Interviewer: What is the target?

Designer: A nuclear transport factor 2 family protein from Halobacteria, possibly just one domain. The site is a largely acidic surface with hydrophobic patches, spanning helices and strands.

Interviewer: The target's sequence is MPEISIEENCGNSPRKQFLSDFCVAFCERNEEAILSMLTDDVRLAIIGEKTLEGRQSVVDSIDLFVEGVSEITVENIITHGDTAAVNGVINDDSGDTHAFCEIFTFEGHTKDANIKSIDSFVIEMV

The starting nanobody, our first parent sequence, is QVQLVESGGGLVQAGGSLRLSCAASGSDLSLTQPGWYRQAPGKQRELVAAIKIAGIIKYADSVKGRFTLSRDNAKNTVYLQMNSLKPEDTAVYYCNVKGRGSYWGQGTQVTVSS

Co-folded model of the target and the binder:
Amino acid sequence: MPEISIEENCGNSPRKQFLSDFCVAFCERNEEAILSMLTDDVRLAIIGEKTLEGRQSVVDSIDLFVEGVSEITVENIITHGDTAAVNGVINDDSGDTHAFCEIFTFEGHTKDANIKSIDSFVIEMV
Amino acid sequence: QVQLVESGGGLVQAGGSLRLSCAASGSDLSLTQPGWYRQAPGKQRELVAAIKIAGIIKYADSVKGRFTLSRDNAKNTVYLQMNSLKPEDTAVYYCNVKGRGSYWGQGTQVTVSS
């Protein structure tokens, strides 16, 4: 299970805290928590790889992101309206580093709105 | 219960080609990190090629440009196309799947003669 580090400014609003909690739930493989944060018709696009539809498909993809990962650092969470971005760095247990950026869309503007879509960008660092 | 069946190994002349296959049951390979590892006599098992985080494919430096990892999700099978084979590629090749656990095939022998 990866150790997750979240920069101090990533929790300074309810939506930022929601996304911080989502990242933690993913790292912990907390399927029940993840399911509760997604809309029924959520879409996860792993850019350059595949698109997954539905809450269960997102849960089934956890290992694509966290298997063999030793540390995840969330550097920034940026929110505006029903859209957000999360970026950071992934270190794996073989010493490789990847940069990531996730673009989230929510089903509405309320602080209780669930995630409707995720575009996930992951790039191997040289 | 995850089961992995490798095939495609054998004896081949240097410069030749082989295609290894690993068919999986009990695990959806499209949602895991499948790959190939090899072990030559007296050496440690080493990564050859694997699908890693977010589907990014990693190759060992010694095989880059010669080996190609691919998969067929409909057949739940991962392949290793091995071109321009060298005697140094002689080893037992193992399919591995990483997810909620780590699962290994029984291995397939590849022997490259000069």

How should I read your answers?

Designer: Every structure and effect comes from a computer prediction of the interface, not from measurement. Numbering is sequential along each chain. Changed residues are the nanobody's, and the partners they touch are the target's.

Interviewer: In CDR2, K52 grazes L64; in CDR3, G99 grazes R29, D63 and E67. How does K52Y+G99K compare with the parent sequence?

Designer: It is predicted to fall behind. Y52 hydrogen-bonds to G68's backbone and packs against D92, while K99 only brushes D63. These contacts don't explain the decline.

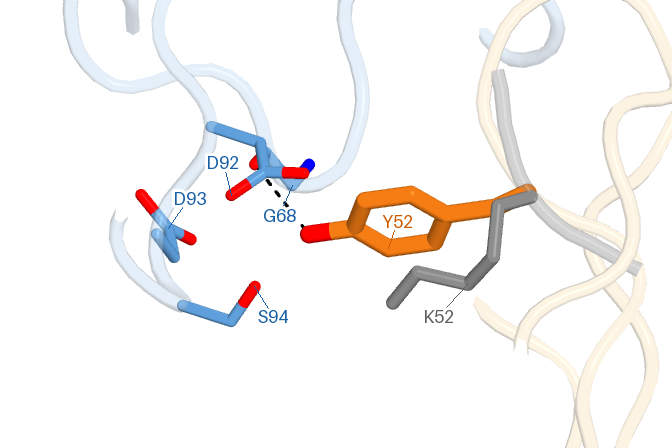
K52Y near target G68 and D92, with the old side chain gray, the new one orange and target residues blue. Here and below, any dashes link polar atoms that lie close in one sampled model; only those that persist from model to model count as bonds in the text.

Interviewer: CDR1's S30 makes a backbone hydrogen bond with K50; CDR3's R100 contacts R29 and D63 and salt-bridges E31. Would S30Q+G99R+R100W improve the binder?

Designer: Probably not; it looks far worse. No reliable pose emerges, so the cause is unclear.

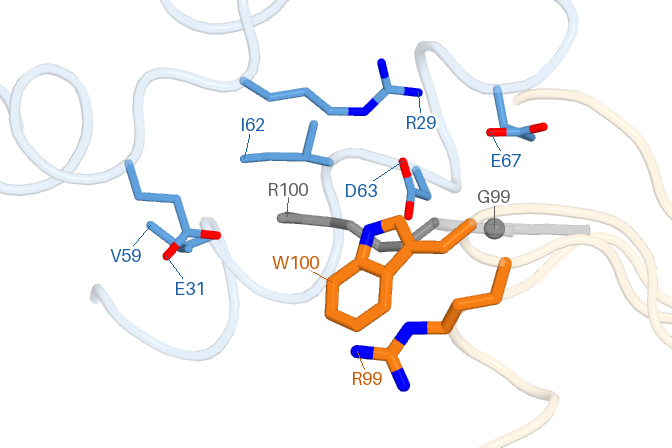
R100W and G99R near target R29, E31 and D63.

Interviewer: In CDR2, G55 skims E49 and K58 salt-bridges D96. Is G55H+K58Y+G99R favourable?

Designer: Unfavourable, by the prediction. H55 rests against E49 and R99 pairs with D63, but Y58 hardly reaches D96. Losing that charge pair may outweigh the gains.

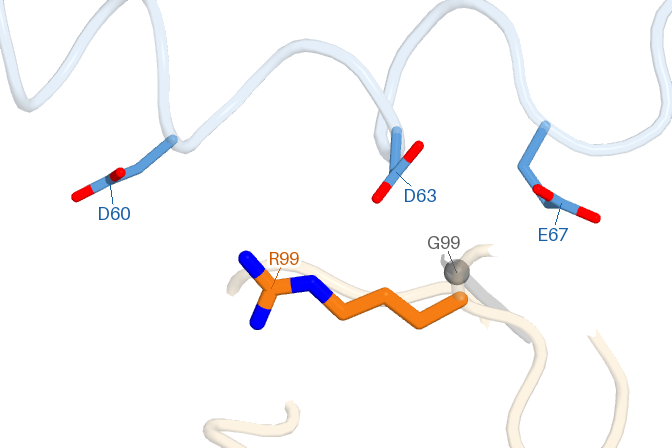
G99R near target D60, D63 and E67.

Interviewer: CDR2's I56 lies against V122. Would I56N destabilise the complex?

Designer: Likely, yes. N56 only grazes H98, V122 and E124. A polar amide probably replaces isoleucine's hydrophobic contact poorly.

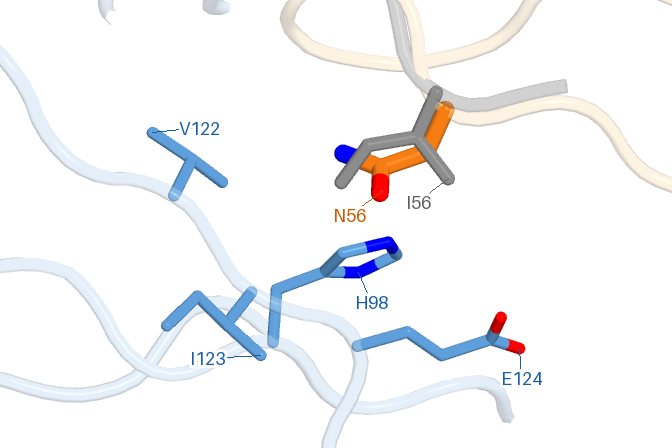
I56N near target H98, V122 and E124.

Interviewer: CDR1's T32 just brushes L64. Does T32I+G55W+G99F, also replacing both lightly touching glycines, cost us anything?

Designer: Yes, predicted binding drops. W55 covers I46, E49, K50 and L64, but I32 and F99 add little, and nanobody S30 loses its bond to K50. No single change can be blamed.

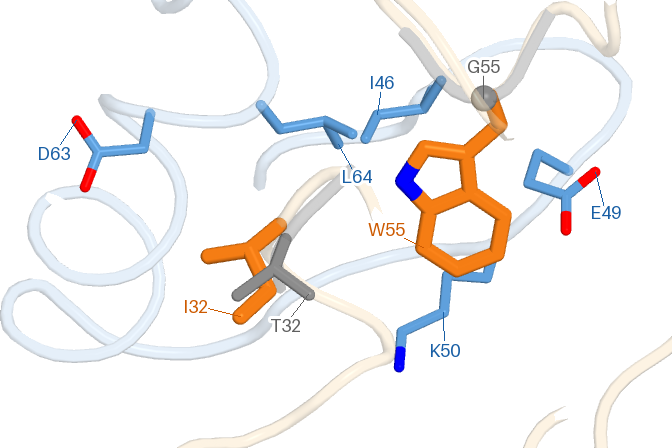
G55W and T32I near target I46, E49, K50 and L64.

Interviewer: CDR3's K98 leans on E67, while K52 and G99 make little contact. Tell me whether K52L+K98R+G99N affects binding.

Designer: It seems to: modelled binding weakens. R98 salt-bridges E67 and D93, and L52 and N99 remain peripheral. The contacts offer no explanation.

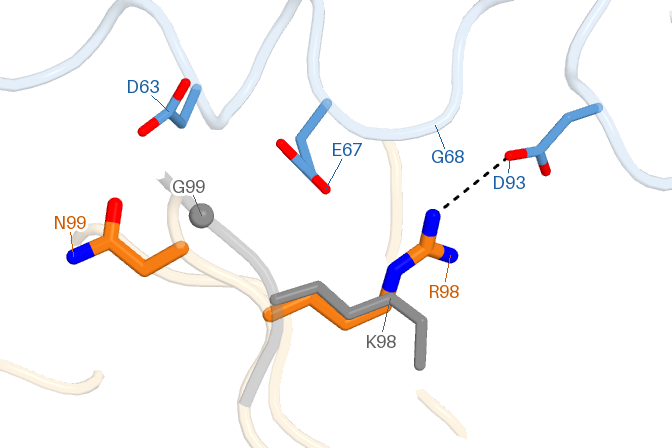
K98R and G99N near target D63, E67 and D93.

Interviewer: CDR2's I53 nestles among F65, I90 and H98; S30 holds K50, and K58 holds D96. How does S30E+I53L+K58Y stack up?

Designer: Far behind in the prediction, with no dependable pose. Disturbing a fitted hydrophobic side chain and a salt bridge together may be too much.

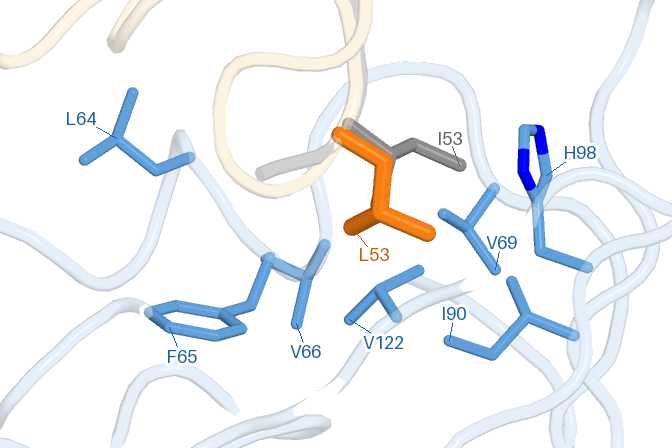
I53L near target F65, I90 and H98.

Interviewer: Would S30G+I56T, at the K50 and V122 contacts, make a better binder?

Designer: Probably not; it looks worse. G30 keeps the backbone bond, while T56 leaves V122 to hydrogen-bond with H98. As with asparagine, lost hydrophobic packing is a plausible cause.

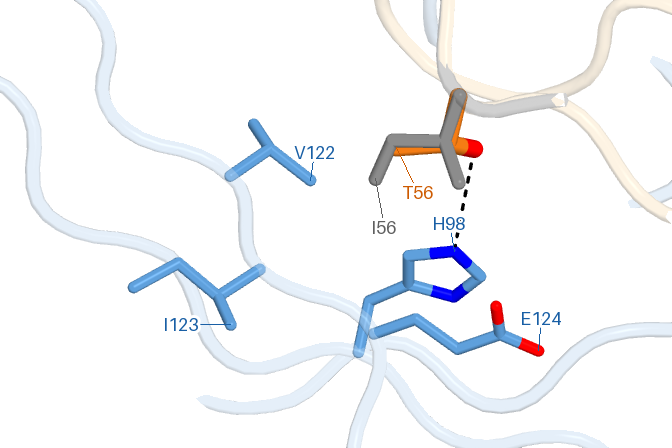
I56T near target H98 and V122.

Interviewer: CDR1's Q33 hydrogen-bonds to the backbone of D63 and E67, G55 skims E49, and K98 touches E67. Is Q33L+G55Y+K98R favourable?

Designer: Yes, the prediction is favourable, and this becomes the parent sequence. L33 packs against L64 and E67, Y55 covers I46, E49, K50 and L64, and R98 salt-bridges E67. The added packing may outweigh the lost hydrogen bonds, though the credit can't be divided.

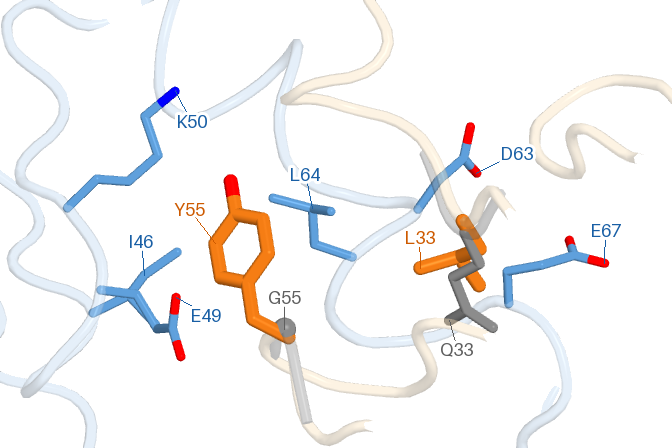
Q33L and G55Y near target I46, K50, L64 and E67.

Interviewer: Would L33T+Y55G+R98G, replacing those same side chains, destabilise the complex?

Designer: Yes, likely by a lot. T33 keeps E67 but loses L64, and both glycines make only glancing contact. Stripping packing and a charge pair together probably explains it.

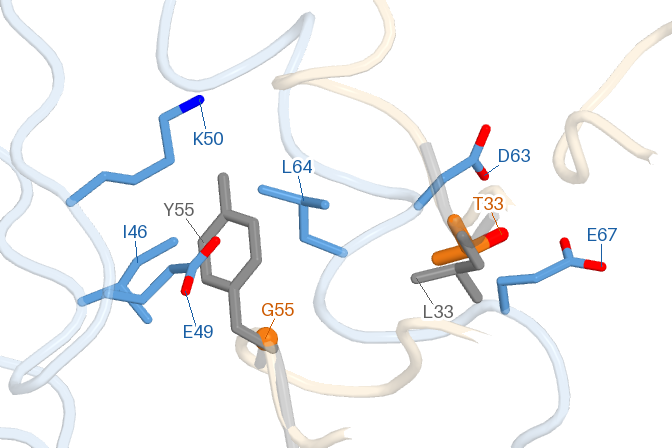
Y55G and L33T near target I46, K50, L64 and E67.

Interviewer: Y55 covers the I46 patch, and R100 salt-bridges E31 and D63. Does Y55R+R100N cost anything?

Designer: No, predicted binding holds, and the parent sequence stays. R55 hydrogen-bonds to the backbone of I47 and V122, while N100 retains only a backbone bond with D63. Arginine's new bonds may offset the losses.

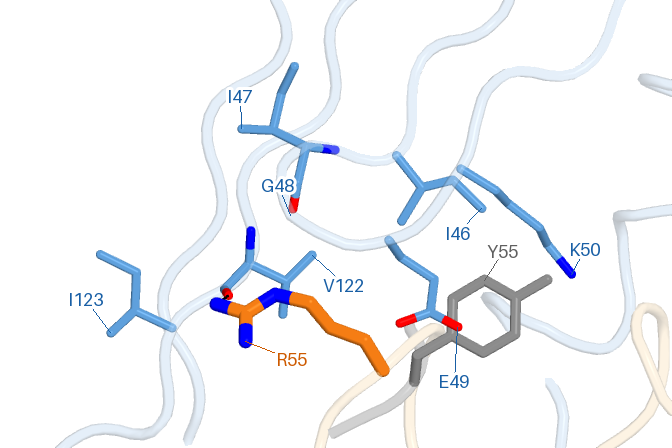
Y55R near target I47, E49 and V122.

Interviewer: CDR1's L31 now sits loosely by L52, D60, D63 and L64. Tell me whether L31D affects binding.

Designer: It seems to, with weaker binding predicted. D31 salt-bridges K50, but a carboxylate probably sits badly among leucines and other acids.

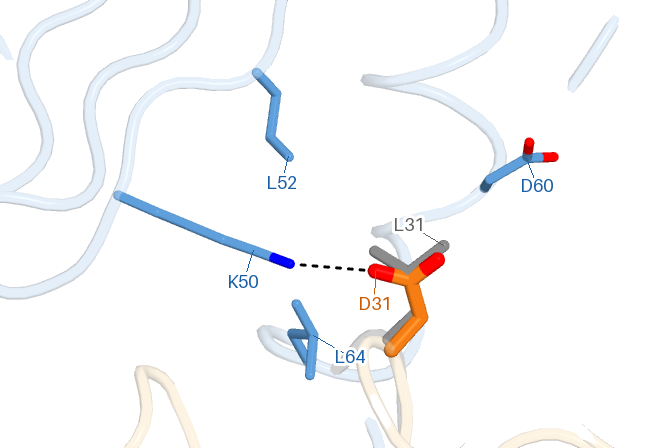
L31D near target K50, L52, D60 and L64.

Interviewer: Next door, S30 hydrogen-bonds to K50. How does S30D compare?

Designer: It is predicted to come out ahead and becomes the parent sequence. D30 salt-bridges K50, and nanobody L31 settles against L52 and D60, although framework R71 loses its pairing with E49. An acid here apparently reaches the lysine without sacrificing the neighbouring leucine.

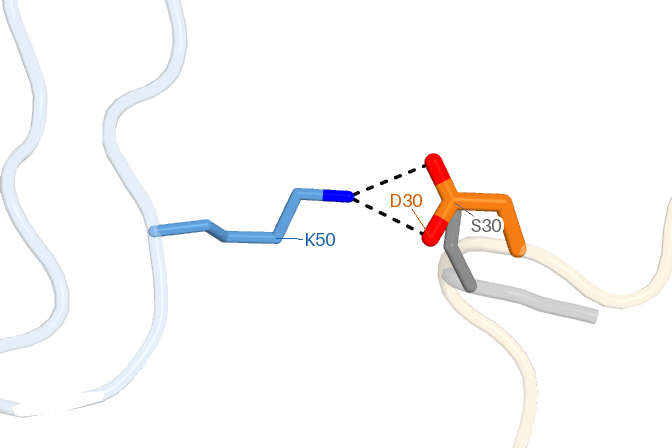
S30D beside target K50.

Interviewer: R98 both touches and salt-bridges E67. Would R98K be better?

Designer: Probably not; it looks unchanged, so arginine stays. K98 still lies along E67, suggesting the salt bridge adds little.

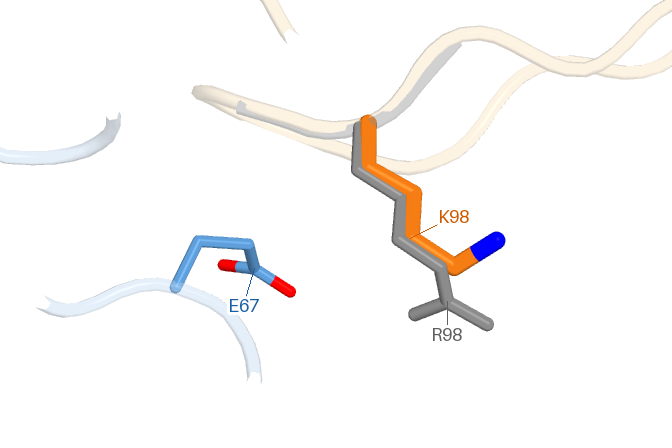
R98K beside target E67.

Interviewer: K52 still only grazes L64. Is K52R favourable?

Designer: The prediction is neutral, and lysine stays. R52 just brushes L64 and D92, so neither side chain seems to grip much.

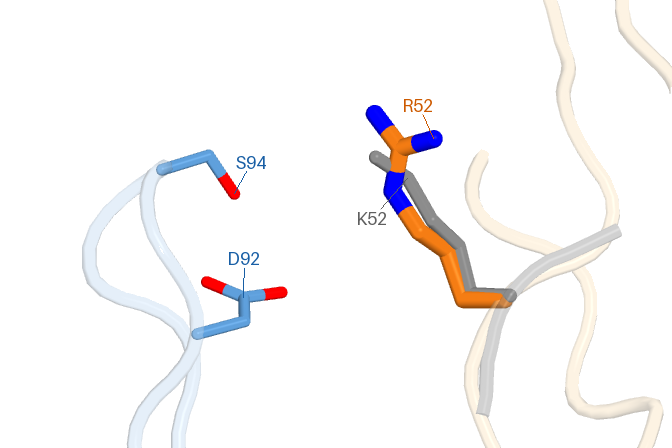
K52R near target D92 and S94.

Interviewer: Y55 spans I46, E49, K50 and L64. Would Y55W destabilise the complex?

Designer: Yes, that is likely. W55 touches the same residues, so the contacts don't show why. Its larger ring may fit less comfortably.

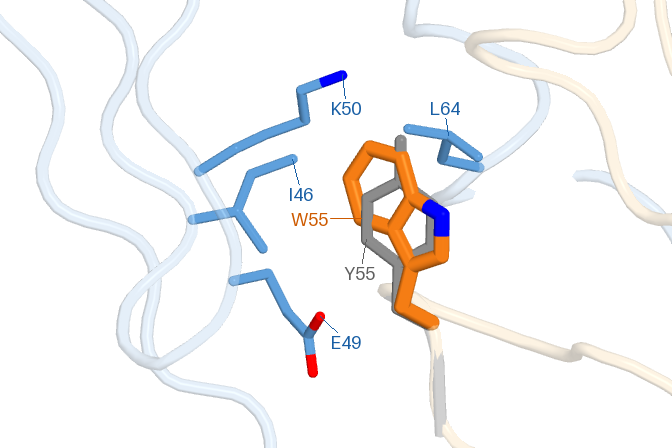
Y55W against target I46, E49, K50 and L64.

Interviewer: With Y55 on that patch and R100 now salt-bridging D60, does Y55N+R100N cost us?

Designer: Yes, a large loss is predicted. N55 bonds to G48's backbone and touches E49 but abandons I46, K50 and L64; N100 loses the salt bridge. Since R100N was tolerated alongside arginine in an earlier parent sequence, the short asparagine at 55 is the likelier cause.

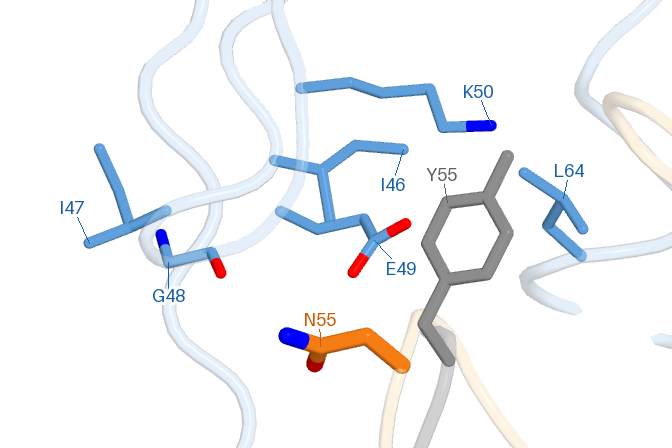
Y55N near target I46, G48 and E49.

Interviewer: L33 rests on L64 and E67, and R98 pairs with E67. Tell me whether L33H+R98K affects binding.

Designer: It seems to: predicted binding improves, giving a new parent sequence. H33 keeps the packing and adds hydrogen bonds to E67 and L64's backbone, while K98 stays against E67. R98K alone is neutral, so histidine probably supplies the gain.

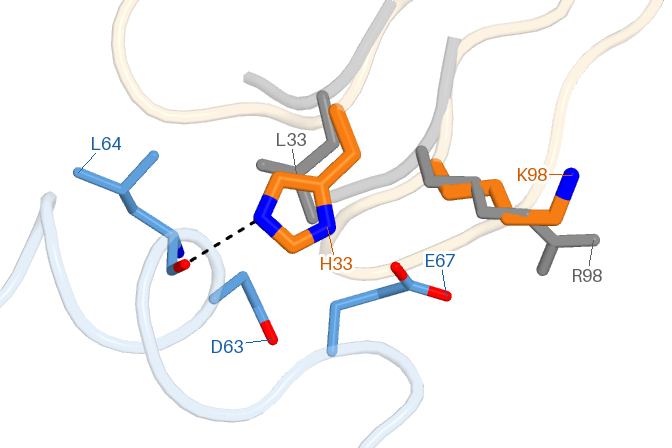
L33H and R98K near target L64 and E67.

Interviewer: H33 holds L64 and E67, Y55 covers the I46 patch, and K98 touches E67. How does H33P+Y55G+K98I compare?

Designer: It is predicted to trail far behind. All three replacements scarcely reach the target, so the loss of packing and hydrogen bonds is the probable reason.

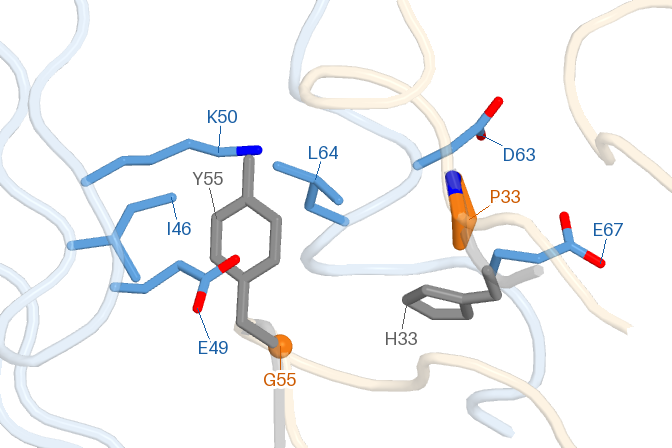
H33P and Y55G near target I46, K50, L64 and E67.

Interviewer: Which design is best overall?

Designer: The L33H+R98K mutant, which differs from the start by S30D+Q33H+G55Y. It is predicted to bind far better than the start, with a confidently modelled interface. Its sequence is QVQLVESGGGLVQAGGSLRLSCAASGSDLDLTHPGWYRQAPGKQRELVAAIKIAYIIKYADSVKGRFTLSRDNAKNTVYLQMNSLKPEDTAVYYCNVKGRGSYWGQGTQVTVSS

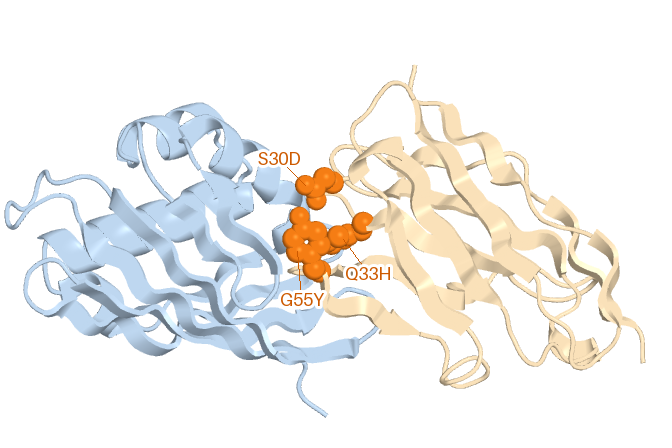
The final complex, with the target pale blue, the nanobody pale orange and side chains that differ from the start as orange spheres.

Interviewer: What does this target want from a binder?

Designer: The predictions favour a hydrophobic CDR2: I53 against target F65, I90 and H98, A54 bonded backbone to backbone with target L64, and I56 on target V122. Nanobody position 55 suits tyrosine, spread over target I46, E49, K50 and L64, though arginine may substitute.

In CDR1, they favour an acid at 30 for target K50, leucine at 31, and histidine at 33, which both packs and hydrogen-bonds at target L64 and E67. Around the edge, nanobody K58 and R100 meet target acids, and either lysine or arginine serves at 98.

They disfavour small polar residues at nanobody position 56, aspartate at 31, and tryptophan at 55, and probably glycine or asparagine there too. Every mutant replacing G99 fares worse, though always alongside other changes. A new salt bridge seems most useful when the packing around it survives.